# Mutating a minibinder against a Panagrolaimus GST-domain protein

The target is a GST N-terminal domain-containing protein from Panagrolaimus.

Target sequence: MPEYELLYLHLGIRATPIRLMLTYLGIPFKDTTFDRKKEWPLLKPSLPFGHCPVLVIDKTTKIAQTVAIMHFLAKEHGLEPEGNLNQAFAEMFAHQCQDAFMAIRPWIRII

Its site is a largely helical, hydrophobic surface, met by a 71-residue minibinder with two helices.

Starting binder: MSLPPFGFYALFFLLEALEALRDAVEELERRRRDGDDADDEEERELERTVQPVARQLIRVMKMMQDAANSR

The predicted pose of the binder on its target:
């Protein structure tokens, strides 16, 4: 079983799809959050695109982008539906929900 | 035990978006109730954001239901 670490900003009062999926699957992971003012500027240059979330696999491989991370986990752990059309629907719904979240995220990100 | 239907892991995205929508609606209601006069433009922008997002999420839920029922 791969070792997972989730890197995210200190917004721990909100569910993320990645935490929900890992919890649903019963997969242990290190949940590492960063303070936006003190820690984030030091971390940001080490990330693939300078953004969170990032999934770290076996302490070495980093995957960025929430939808890409969720797609990887779904394939690896048996949540990907069978067949190309069903998989396209899953991606369609995920992207629409992510677009909706990103449109309102600026209004709710403050702690 | 049956496998998750197509779109199942998309429900995790839907939950996050619905929680965000709830919080945005609560913030809009707070601004209306507490009504400090300085930021009418921010209130209008938040309202213009909330309505389309709610419509998008309702549409996603209806499409997920229709896809499940087409079985």
């Amino acid at each position: 079983m791969p070792e997972y670490e989730l890197l995210y900003l200190h917004l721990g009062i909100r569910a993320t799809p990645i935490r929900l999926m890992l919890t649903y699957l019963g997969i242990p992971f290190k949940d590492t959050t960063f303070d936006r003012k003190k820690e984030w500027p030091l971390l940001k240059p080490s990330l693939p695109f300078g953004h969170c979330p990032v999934l770290v696999i076996d302490k070495t491989t980093k995957i960025a982008q929430t939808v890409a991370i969720m797609h990887f986990l779904a394939k690896e752990h048996g949540l990907e539906p069978e067949g190309n059309l069903n998989q396209a629907f899953a991606e369609m719904f995920a992207h629409q929900c992510q677009d909706a979240f990103m449109a309102i995220r600026p209004w709710i990100r403050i702690i | 035990m049956s496998l998750p239907p197509f779109g199942f892991y998309a429900l995790f995205f839907l939950l996050e978006a619905l929680e965000a929508l709830r919080d945005a609606v609560e913030e809009l209601e707070r601004r209306r109730r507490d009504g400090d006069d300085a930021d009418d433009e921010e209130e209008r922008e938040l309202e213009r954001t909330v309505q389309p997002v709610a419509r998008q999420l309702i549409r996603v839920m209806k499409m997920m239901q229709d896809a499940a029922n087409s079985r």

The binder's first helix lies against target residues including P17, L20, M70 and F101, and its second runs past target W107, A100 and F93. All structures and binding effects described here are computed predictions, not experimental measurements. Each trial mutates the parent sequence, meaning the best binder so far.

## Trial 1: A17→K, R31→Q

The calculation strongly disfavors A17→K with R31→Q. In the parent sequence, A17 sits just within reach of target C97 and F101, and R31 rests on target W107. The variant cannot be placed reliably; a long, charged lysine may fit poorly beside that nonpolar surface.

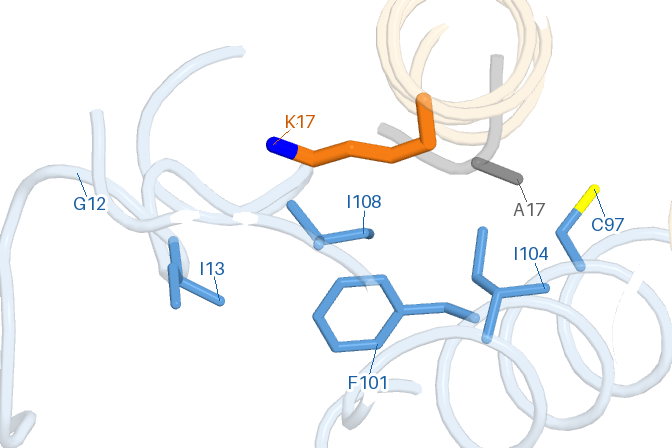
A17→K, with the old side chain gray, the new one orange, and target residues including C97, F101 and I104 blue. Throughout, dashed lines are the polar contacts of just the one model drawn; only those that persist from model to model count as bonds in the text.

## Trial 2: G7→A, A20→Y, E45→Y

With G7→A, A20→Y and E45→Y, computed binding goes down sharply. Beforehand, binder A20 meets target F101, binder E45 meets target W107, and the loop glycine has no stable contact. No dependable complex emerges, so crowding by the tyrosines is only a guess.

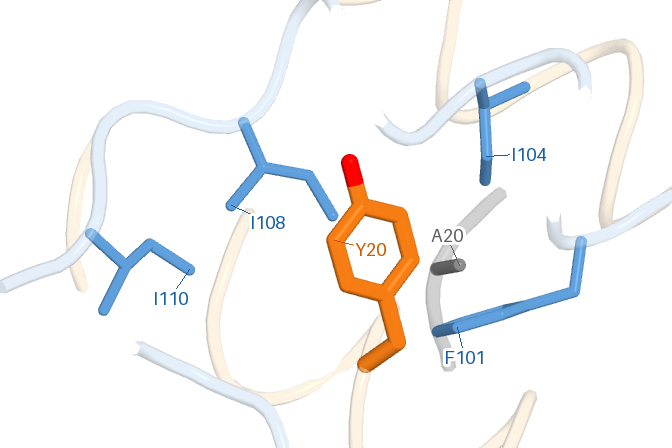
A20→Y beside target F101, I104, I108 and I110.

## Trial 3: F8→P, F13→M, E45→R

F8→P, F13→M and E45→R come out ahead in the prediction, and all enter the parent sequence. Binder P8 keeps target L79 but releases Y24. The methionine retains target P17, T66, A94 and C97, trading V67 and M70 for Q98, while the arginine stays on target W107. A flexible chain may suit position 13 better than a ring, though no mutation is isolated.

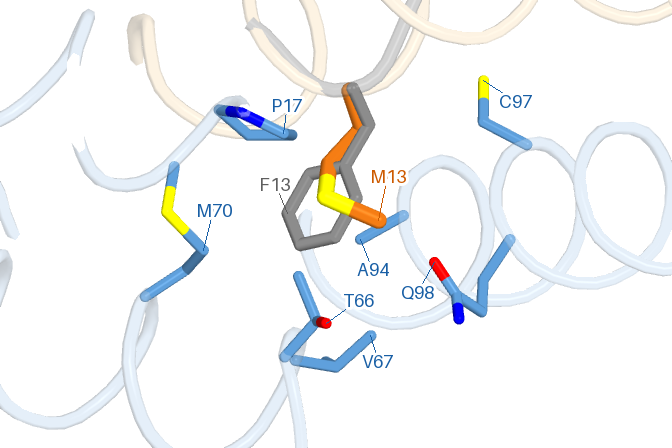
F13→M among target P17, T66, A94, C97 and Q98.

## Trial 4: E16→V, R22→A, L46→E

The modelled interface deteriorates badly with E16→V, R22→A and L46→E. The valine gains target I13 and T16 but leaves F101, and binder D23 loses its salt bridge to target R14. Position 46 now sets a carboxylate against target W107. These costs plausibly outweigh removing binder R22's positive charge from near target R109.

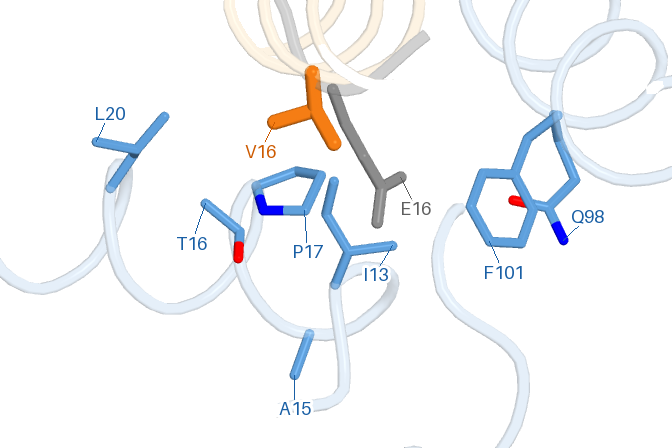
E16→V with target I13, T16, P17 and F101.

## Trial 5: L14→F, A17→M, E19→R, L57→M

Together, L14→F, A17→M, E19→R and L57→M are predicted to be very damaging. The parent sequence places L14 and A17 by target C97, L57 on target A100, and E19 near target R14. Overpacking and charge repulsion are both possible, but there is no trustworthy model of the variant to check.

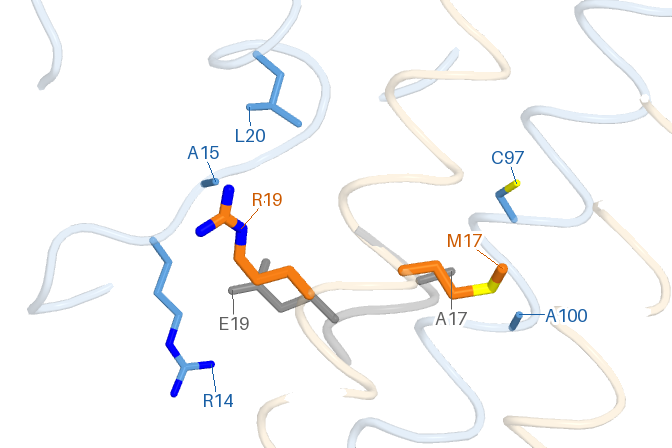
A17→M and E19→R with target R14, A15, C97 and A100.

## Trial 6: P5→H, M63→F

P5→H with M63→F comes out behind in the prediction. The loop histidine adds a hydrogen bond to target N86, and the phenylalanine keeps target M92 and F93. Losses elsewhere may matter more: binder D23 leaves target I108, and binder A67 leaves target F89.

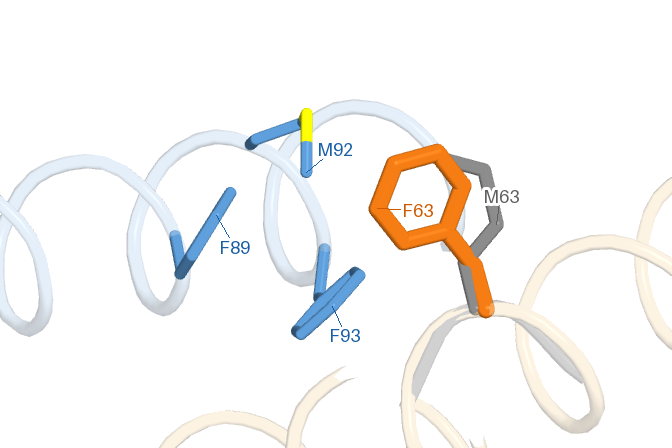
M63→F beside target F89, M92 and F93.

## Trial 7: A10→L, M13→D, T49→L, M63→V

Computed binding falls steeply with A10→L, M13→D, T49→L and M63→V, and the binder's placement becomes uncertain. Binder M13 had been nestled among target P17, A94 and C97, where burying an aspartate should be costly. The other mutations, near target F93 and W107, may also contribute.

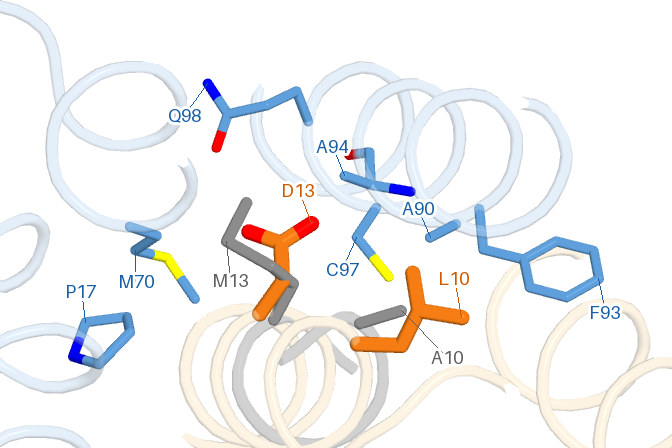
M13→D and A10→L with target P17, F93, A94 and C97.

## Trial 8: Y9→A, G35→P

Y9→A with G35→P is predicted to be tolerated, with no clear change, so the parent sequence stays. The tyrosine reaches target M21, M70, H71, A74, A90 and A94, whereas alanine keeps only M70. Binder position 35 has no lasting contact either way. The ring apparently contributes less than its packing suggests.

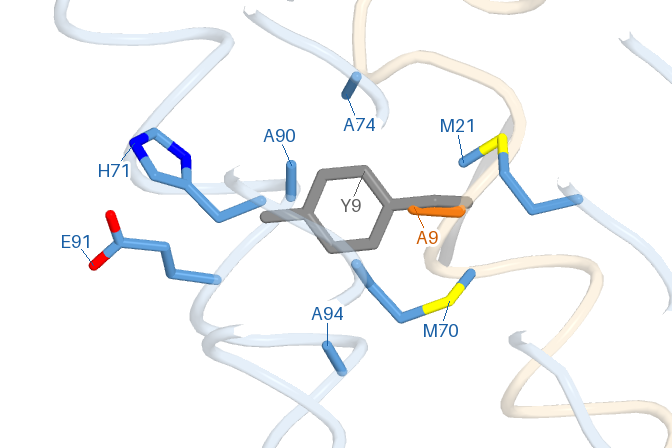
Y9→A among target M21, M70, H71, A74 and A90.

## Trial 9: E26→Y, L46→T

E26→Y and L46→T are heavily disfavored by the calculation. Tyrosine removes a salt bridge to target R109. The smaller, more polar threonine still touches target W107, but binder E42 loses its packing and hydrogen bond there. Either mutation could be responsible.

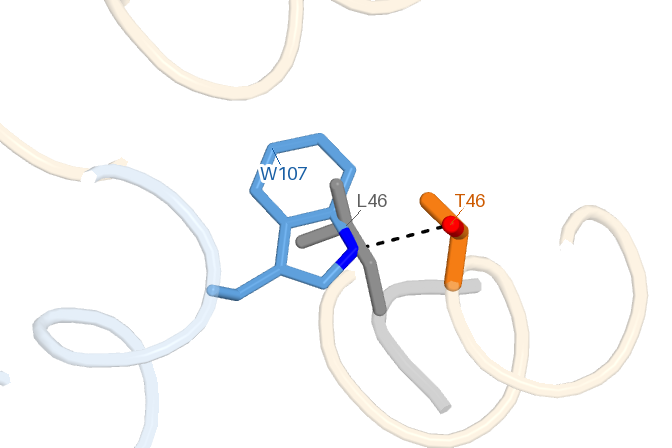
L46→T next to target W107.

## Trial 10: L3→K, L15→N

With L3→K and L15→N, computed binding goes down. Binder L3 only grazes target Y24, and lysine finds no stable partner. Asparagine remains against target L20, where a polar amide is probably a poorer match than leucine.

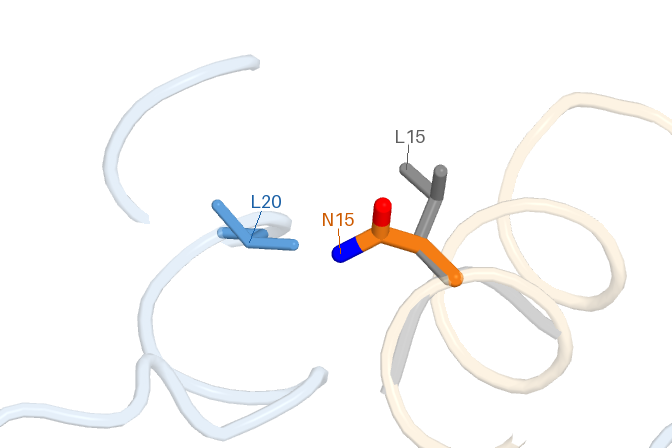
L15→N next to target L20.

## Trial 11: F6→M, R22→Q

The modelled interface deteriorates with F6→M and R22→Q. The loop methionine keeps target F89, A90 and F93, perhaps less snugly than an aromatic ring. Glutamine removes a positive charge near target R109, but elsewhere the binder loses packing against target L20 and M92.

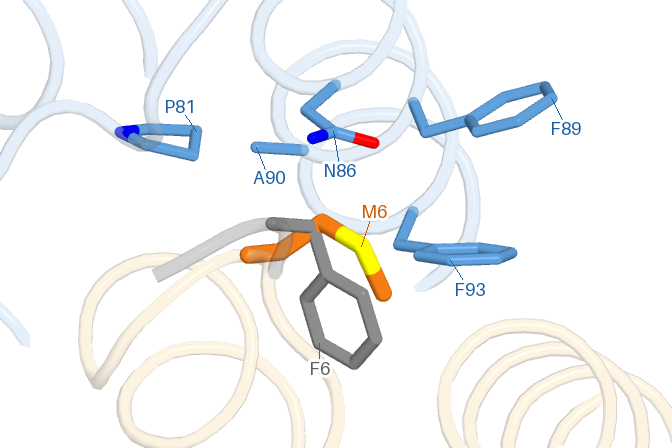
F6→M with target F89, A90 and F93.

## Trial 12: L3→N, E19→K, V60→L

L3→N, E19→K and V60→L come out far behind in the prediction. Binder L60 packs more fully against target F93, Q96 and C97, while the asparagine makes no lasting contact. Lysine brings a positive charge near target R14, whose salt bridge to binder D23 disappears. Repulsion is a plausible cause.

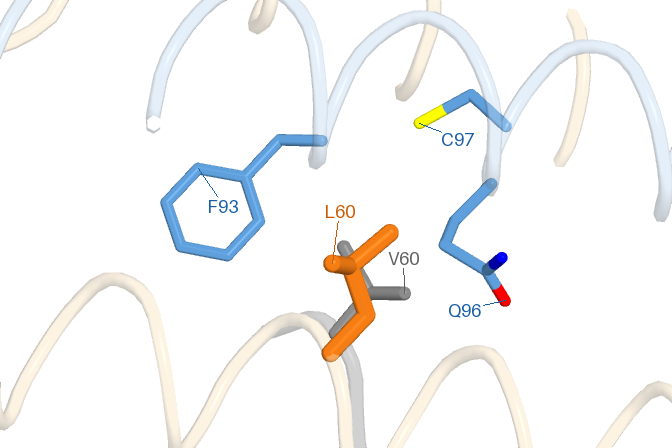
V60→L beside target F93, Q96 and C97.

## Trial 13: D23→S, L57→V, M64→A

D23→S, L57→V and M64→A are predicted to be highly damaging. Serine gives up salt bridges to target R14 and R109 and only brushes I108. Valine scarcely reaches target A100, and alanine loses target F93. Shortening all three side chains probably leaves the interface underfilled.

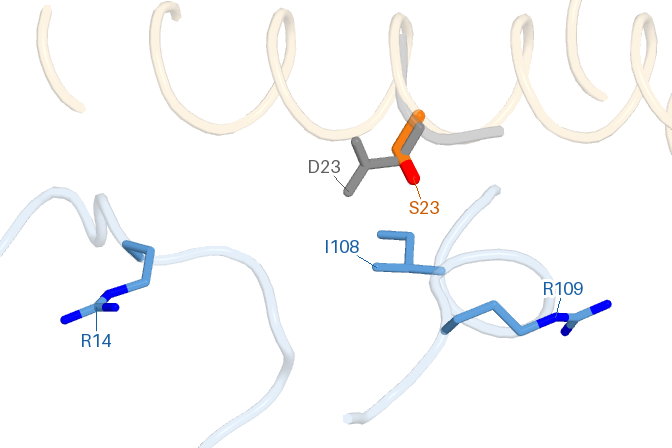
D23→S with target R14, I108 and R109.

## Trial 14: Y9→A, P52→A

The calculation favors Y9→A with P52→A, and both join the parent sequence. Binder A9 again keeps only target M70, and binder D23 loses its bridge to target R14. Position 52 has no stable target contact before or after. Since Y9→A was neutral alongside G35→P, the gain may come from removing a proline from within the second helix; the contacts do not explain it.

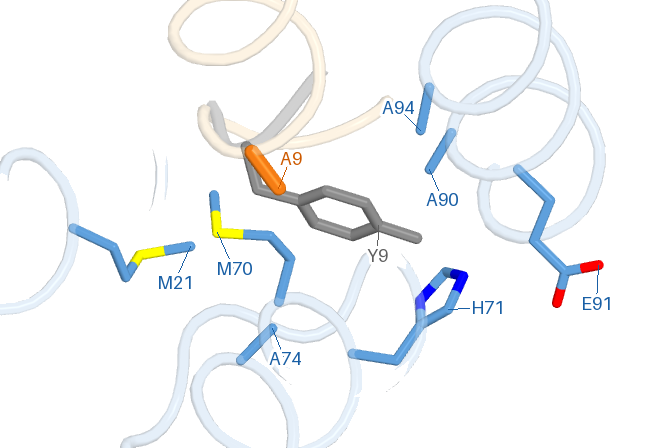
Y9→A with target M21, M70, H71, A90 and A94.

## Trial 15: A10→P, D23→L, V60→I, A67→V

The modelled interface improves with A10→P, D23→L, V60→I and A67→V, and all are carried forward. On the target, proline adds A90 to its F93 contact, leucine picks up I108, isoleucine extends from Q96 to C97, and valine spans F93 as well as F89. Added hydrophobic packing along both helices is a likely reason, although individual shares are unknown.

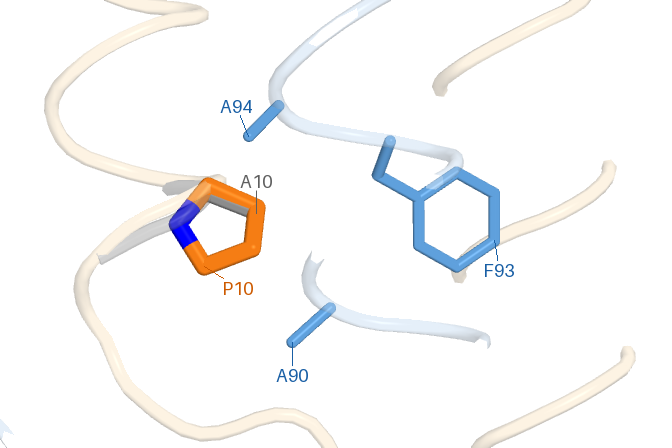
A10→P beside target A90, F93 and A94.

## Trial 16: P5→A, A17→E, L46→I

Computed binding drops sharply with P5→A, A17→E and L46→I. Position 5 stays at the fringe, and isoleucine keeps target W107. Glutamate presses against target C97 and F101, which alanine only skimmed, suggesting a penalty for burying charge or bulk.

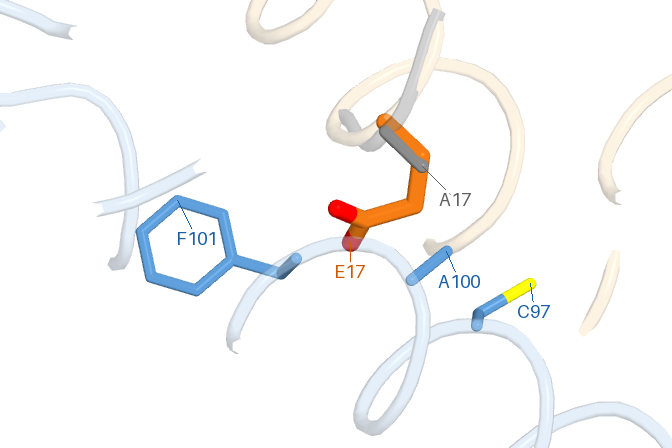
A17→E with target C97, A100 and F101.

## The resulting design

The best design comes from trial 15 and is far ahead of the start in the prediction. It carries F8→P, Y9→A, A10→P, F13→M, D23→L, E45→R, P52→A, V60→I and A67→V.

Final binder: MSLPPFGPAPLFMLLEALEALRLAVEELERRRRDGDDADDEEERRLERTVQAVARQLIRIMKMMQDVANSR

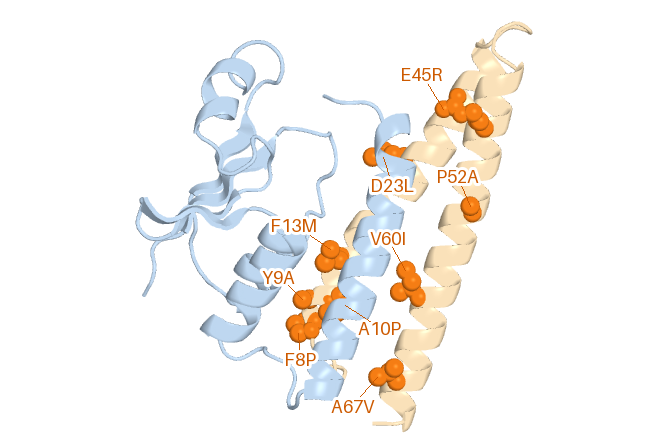
The final complex, with the target pale blue, the binder pale orange, and side chains that differ from the start as orange spheres.

## What this target wants

The predictions favor a closely fitted hydrophobic face. On the binder's first helix, F12, M13 and L15 cover the target patch around P17, L20 and M70, while binder L23 meets target I108. Binder F6, P10, M63, M64 and V67 gather around target F93. On the second helix, L46, L57 and I60 supply aliphatic packing against target W107, A100 and C97, respectively.

The favored designs keep alanine at binder positions 17 and 20 and glutamate at 16, 19 and 26. Rings at 8, 9 and 13 are dispensable, as are the salt bridges from 23. Proline is accepted near the start of the first helix, while the best design has none at 52.

The calculations argue against bulk or charge at binder position 17, positive charge at 19, aspartate at 13, a polar residue at 15, and replacing L46. Each of these was tested alongside other mutations, so these preferences remain inferences.